The target is a bacterial SRPBCC family protein, and the starting design is a 67-residue minibinder.

Target sequence: MATIIRQTTIDVTPAEAWAALEDFGAVHRRLAAGFVATCTLDAPEVRAITFVNGAAARERLVGVDHDARRLAYSVIESGLGFSHHNAAAQVVEQGERTVFVWTTDLLPDDLADAVAGLMDAGLAAIKATLEHQQPAQ

Starting binder sequence: MSEEEIEEAIARVRAQLRDARRIKRGFARLLAKGGNLSEKRLRLYRNQYRILVNEIERLERELEALQ

Folding the sequences together gives this model.
């Protein structure tokens, strides 16, 4: 069984980071440009995405908690063959810093190293996307 | 592009290459285990490996063009 937690600081306000994260259908523009190439909503709660490297996935929104600035989703289709997938992204405030925390729970656990690498690449793109639009003071 | 912008682009592409190479090695390790992998899972992991090979080649060309 695998649980992966990755995080990065982002030099924008928590509200700015959350506004991008919570806009589920705009992930390719607002959150992870240069990592996610396209995004369309097959349903209000299902996004069909392609990555810049050519891979594709469909992701189902599982929950949104605006007070916690937390969005949970599951990859329901991909080329990775998950038997179980749940993930959450959360914007937290640590002092004056904004921290983006990304957690993925998955099976089979053999995929953990590959998914952790994908998440690290995604976090780098998220940091670049958010900071390019609004540099912290 | 300014020299500073070029240096920043080089750093980004090098980071992307490092990440892509690590992910590719992950799939290589999965494939090397063989073991109890079903035919379907073998096809999925081989396809992911090929995607990463193609991504690395693209990034290597991009890096060469910046230098």
């Amino acid at each position: 069984m695998a649980t992966i937690i990755r995080q990065t600081t982002i030099d924008v306000t928590p509200a700015e980071a959350w506004a991008a994260l919570e806009d589920f259908g705009a992930v390719h523009r607002r959150l992870a440009a240069g990592f996610v190439a396209t995004c369309t909503l097959d349903a209000p709660e299902v996004r069909a995405i392609t990555f810049v490297n050519g891979a594709a996935a469909r992701e189902r929104l599982v929950g949104v908690d605006h007070d916690a600035r937390r969005l949970a989703y599951s990859v329901i289709e991909s080329g990775l063959g998950f038997s179980h997938h749940n993930a959450a992204a959360q914007v937290v405030e640590q002092g004056e810093r904004t921290v983006f925390v990304w957690t993925t729970d998955l099976l089979p656990d053999d995929l953990a190293d590959a998914v952790a690498g994908l998440m690290d690449a995604g976090l780098a793109a998220i940091k670049a996307t958010l900071e390019h639009q609004q540099p912290a003071q | 592009m300014s020299e500073e912008e070029i240096e920043e682009a080089i750093a980004r592409v090098r980071a992307q290459l490092r990440d892509a190479r690590r992910i590719k090695r992950g799939f290589a390790r999965l494939l090397a285990k063989g073991g109890n992998l079903s035919e379907k899972r073998l096809r999925l992991y081989r396809n992911q490996y090929r995607i990463l090979v193609n991504e690395i080649e693209r990034l290597e060309r991009e890096l060469e063009a910046l230098q």

Every structure and every verdict on binding here comes from computation, and none has been measured.

What does I23F, in the binder's first helix, do to the starting design? It scores far below that design, which serves as the reference until another outscores it. I23 lies against target G117 and L118, and with phenylalanine there is no reliable prediction of the complex. Glycine has no side chain and lets a neighbouring helix come close, so the ring may be too bulky for this spot.

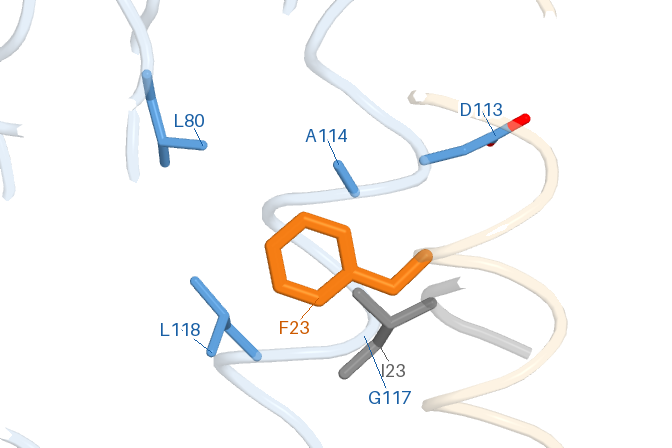
I23F is shown near target L80, D113, A114, G117 and L118, with the old side chain gray, the new one orange and the target's residues blue. The close-ups each come from a single predicted structure, whose polar contacts are dashed; the description keeps to bonds found in a majority of the models.

How does the binder's second helix respond to L44I? The modelled interface deteriorates. L44 rests on G79 in a target loop, whereas the isoleucine design has no dependable placement. The two side chains are the same size, but isoleucine branches closer to the backbone, which may suit the helix or the approach to the loop less well.

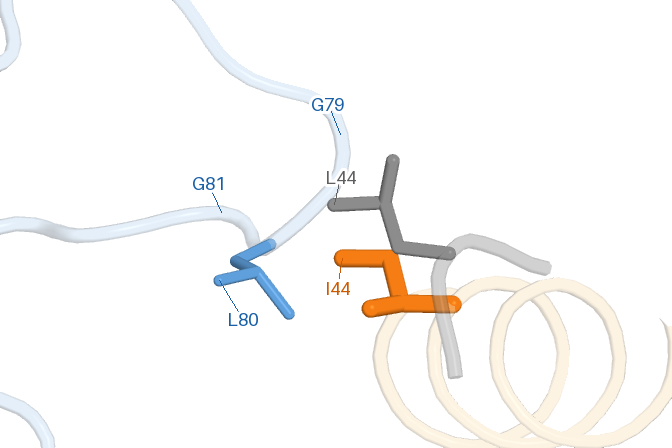
L44I is shown beside target G79, L80 and G81.

What follows from R29Q in the first helix? This substitution is expected to reduce affinity. Binder R29 forms a salt bridge with target D113, and with glutamine the binding mode becomes uncertain. Glutamine is polar but neutral, so the lost attraction to an acidic part of the target is a plausible cause.

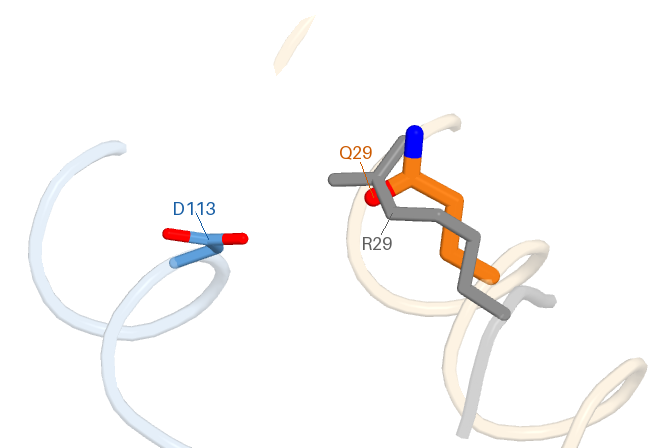
R29Q is shown with target D113.

How does F27Y, which adds a hydroxyl to a ring in the same helix, compare with the reference? It scores far below it. Binder F27 touches target L80 and A114, both nonpolar, and the tyrosine design cannot be placed with confidence. A hydroxyl needs room and a hydrogen-bond partner, and this patch probably offers neither.

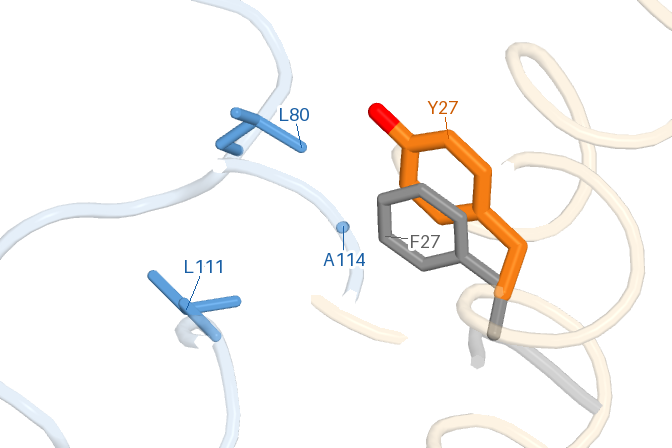
F27Y is shown among target L80, L111 and A114.

What happens when Q48E exchanges an amide for an acid in the second helix? The modelled interface deteriorates sharply. Binder Q48 sits against target G79 and L80 and hydrogen-bonds to the backbone of G79, while no trustworthy complex emerges with E48. Glutamate has nearly the same shape, but it cannot donate a hydrogen bond, and its charge may be costly next to a leucine.

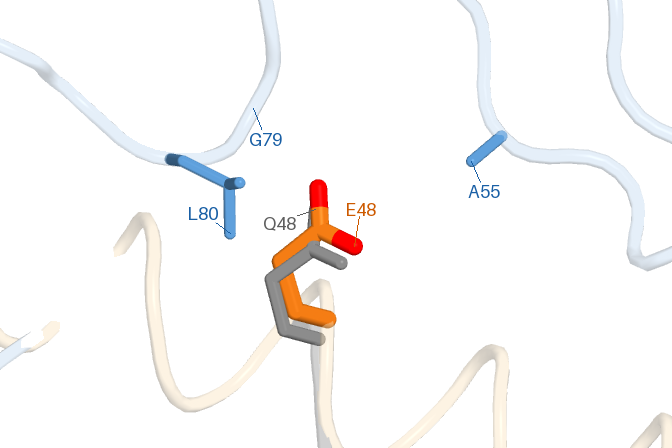
Q48E is shown near target A55, G79 and L80.

Further along that helix, what is the effect of E55H? It is expected to reduce affinity greatly. Binder E55 both touches and hydrogen-bonds to target N53, and the histidine design finds no convincing position on the target. In this reference the hydrogen bond may be an important support, one that the shorter, stiffer histidine does not reproduce.

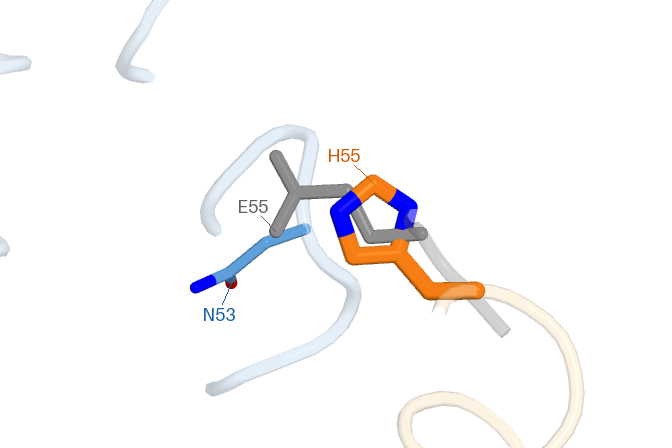
E55H is shown with target N53.

Where does Y45M, also in the second helix, leave the design? It scores far below the reference. Binder Y45 leans on target L111, and with methionine the arrangement of the two chains is in doubt. Methionine is hydrophobic enough for a leucine neighbour, which suggests that the broad, rigid ring or its hydroxyl is what matters.

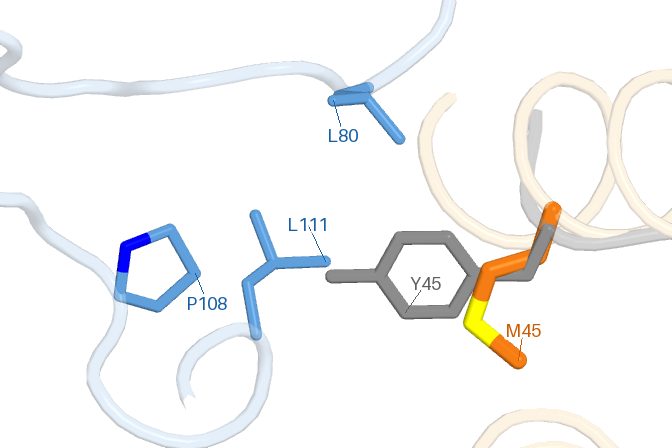
Y45M, laid onto the earlier design's pose, is shown near target L80, P108 and L111.

What does L44R bring to the second helix? The modelled interface improves. Where leucine only rested on target G79, arginine hydrogen-bonds to the backbone of S78 and G79 and lies against G81. A glycine-rich loop leaves its carbonyls accessible, and arginine's several donors probably suit them well.

Elsewhere, binder Y45 gains a hydrogen bond to target D110, while binder Q48 and I51 lose their close packing with G79 and A55, respectively. The L44R design becomes the reference.

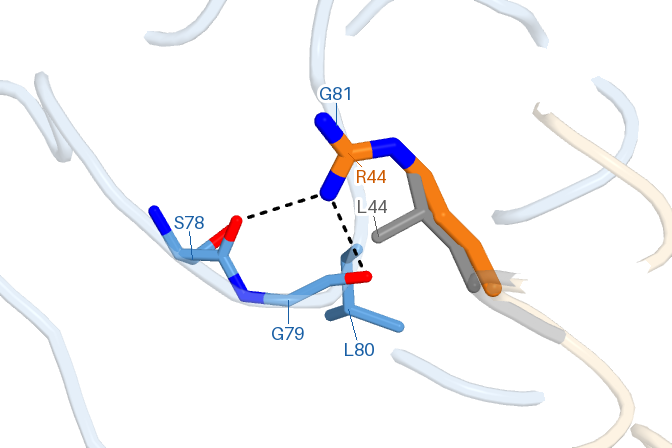
L44R is shown along target S78, G79, L80 and G81.

With R44 in place, how does I23V/E55H, one substitution in each helix, fare? It scores above the reference. V23 keeps isoleucine's contacts with target G117 and L118 using a smaller side chain. H55 touches both V52 and N53 of the target, where E55 in this reference touches only N53, and binder I51 shifts from N53 to G54.

Neither substitution can take the credit alone. E55H by itself did badly in the starting design, so its effect seems to depend on context, perhaps on the added hold of R44 or on V23. Both substitutions are carried forward.

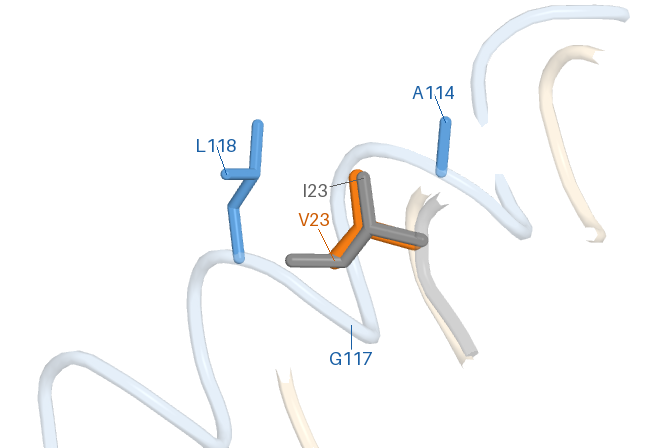
I23V is shown near target A114, G117 and L118.

What comes of exchanging one ring for another with H55F? This substitution is expected to enhance affinity. Like histidine, F55 meets target V52 and N53, and binder I51 moves back from G54 to N53. Since the ring's partners are unchanged, the gain may come from a larger, less polar surface covering the valine. The design with F55 takes over as the reference.

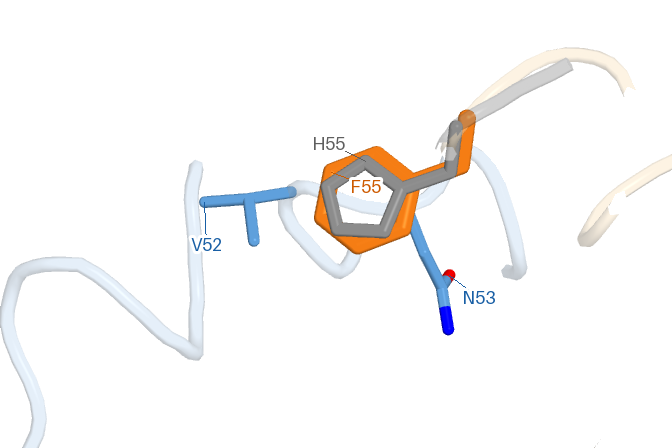
H55F is shown against target V52 and N53.

How does Q16V, earlier in the first helix, turn out? The design scores far below the reference. Binder Q16 only grazes target G34 and V52, yet with valine the complex is no longer predicted with any assurance. Such faint contacts do not explain the result, although valine's lower helix propensity could contribute.

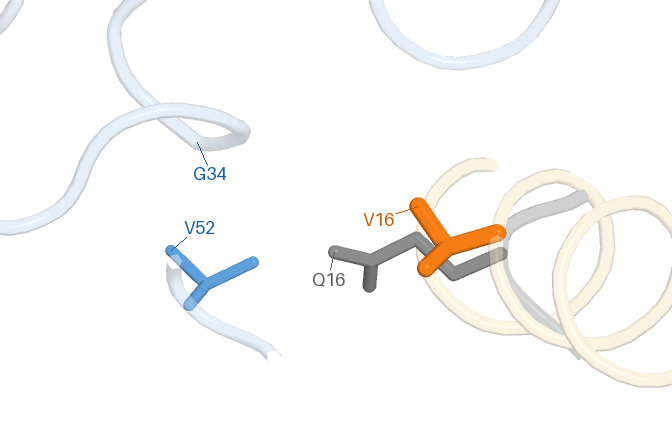
Q16V, laid onto the earlier design's pose, is shown near target G34 and V52.

What changes with R44K, which keeps the positive charge? The modelled interface deteriorates. K44 still lies against target G81, but the hydrogen bonds to the backbone of S78 and G79 are gone, and binder Q48 regaining contact with G79 does not make up for them. Charge alone appears insufficient here: arginine's flat, forked tip can probably span the loop's carbonyls in a way that lysine's single amino group cannot.

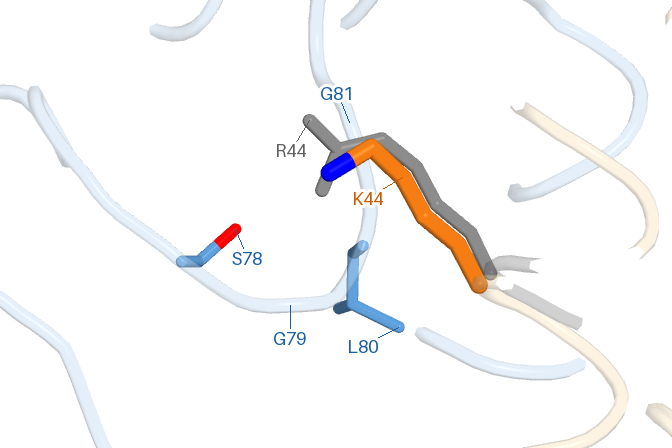
R44K is shown beside target S78, G79, L80 and G81.

What is the result of R41M/Q48R, both in the second helix? Together they are expected to reduce affinity greatly. In the reference, binder R41 hydrogen-bonds to the backbone of target L80 and G81 and touches P108, while Q48 sits against L80. The new design has no well-defined binding mode. Methionine cannot make those hydrogen bonds, and arginine at 48 may crowd the loop, but the two effects cannot be separated.

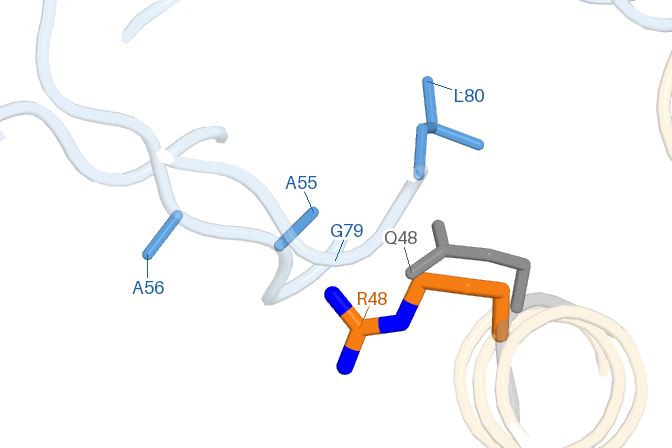
Q48R, laid onto the earlier design's pose, is shown near target A55, A56, G79 and L80.

How do the two aromatic substitutions F27Y/Y45W compare with the reference? This design scores far below it. Binder F27 lies among target L80, L111 and A114, and Y45 touches L111 while hydrogen-bonding to D110. With both rings altered, the binder's placement becomes unreliable. Tryptophan is larger and lacks the hydroxyl, but F27Y was already damaging by itself in the starting design, so the effect of Y45W remains unclear.

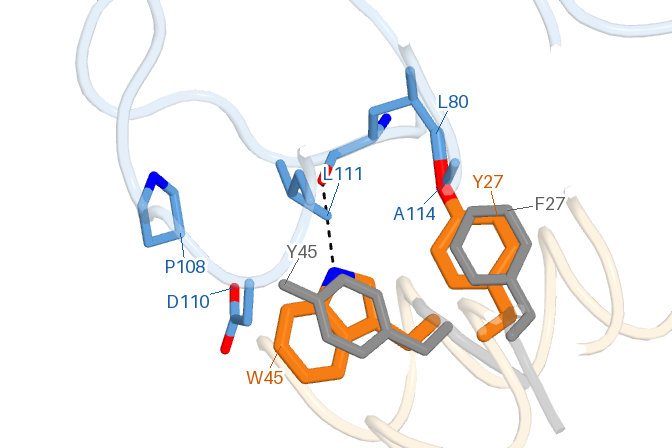
Y45W and F27Y are shown with target L80, P108, D110, L111 and A114.

What does G26S do in the first helix? The modelled interface improves. G26 has no consistent contact with the target, whereas serine reaches D113 and A114. A small side chain probably fills a gap between the facing helices, and replacing glycine may also steady the binder's own helix. S26 is kept in the new reference.

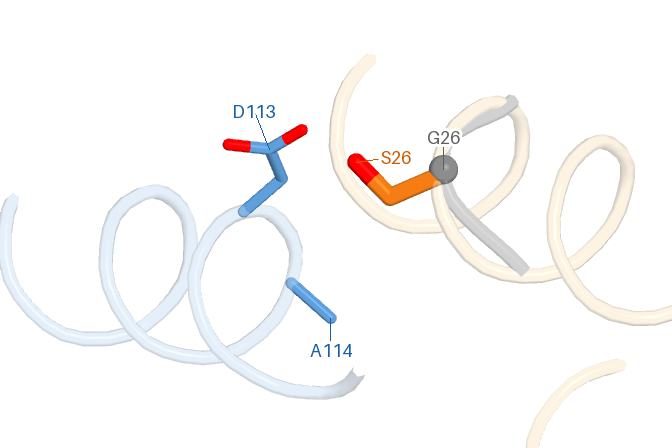
G26S is shown with target D113 and A114.

How does Q48E/F55M, a pair in the second helix, perform? It scores below the reference. E48 still touches target L80, and binder R29 gains a salt bridge to D113 relative to the reference, but M55 contacts only N53 and gives up V52. Either that lost contact or the new charge beside L80 could be responsible, especially as Q48E alone harmed the starting design. Neither substitution is kept.

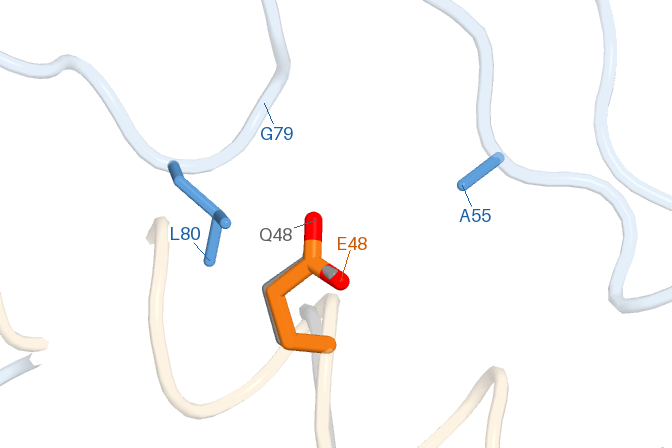
Q48E is shown near target A55, G79 and L80.

The best design overall carries I23V/G26S/L44R/E55F. It scores far above the starting design, and its interface is predicted with confidence.

Final binder sequence: MSEEEIEEAIARVRAQLRDARRVKRSFARLLAKGGNLSEKRLRRYRNQYRILVNFIERLERELEALQ

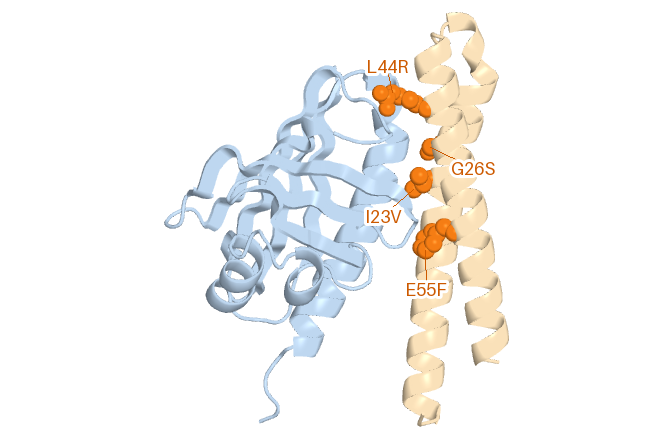
The whole final complex is shown with the target pale blue, the binder pale orange and the side chains that differ from the start as orange spheres.

Against the target's helix, the predictions favor a close fit from the binder's first helix: a compact aliphatic residue such as V23 over G117 and L118, a small serine at 26 beside D113 and A114, and phenylalanine at 27 against A114 and the nearby loop residue L80. Binder D19, R22 and L30, none of which was varied, extend this face to target A121, D120 and D110, with R22 forming a salt bridge. Arginine is preferred to glutamine at 29, although its bridge to D113 does not persist in the final model.

From the second helix, the predictions favor hydrogen-bond donors for the backbone of the target's S78 to G81 loop, supplied by R44 and R41, with a neutral Q48 next to L80. Binder Y45 provides both a ring for target L111 and a hydroxyl for D110. At the other end, phenylalanine at 55 suits target V52 and N53, flanked by binder I51 against N53 and G54 and by R58 hydrogen-bonding to the backbone of V52.

The predictions argue against phenylalanine at 23, tyrosine at 27, isoleucine or lysine at 44, methionine at 45, glutamate at 48 and valine at 16. They also favor judging each substitution in its context, since histidine at 55 lowers the score of one design and is part of an improvement in another.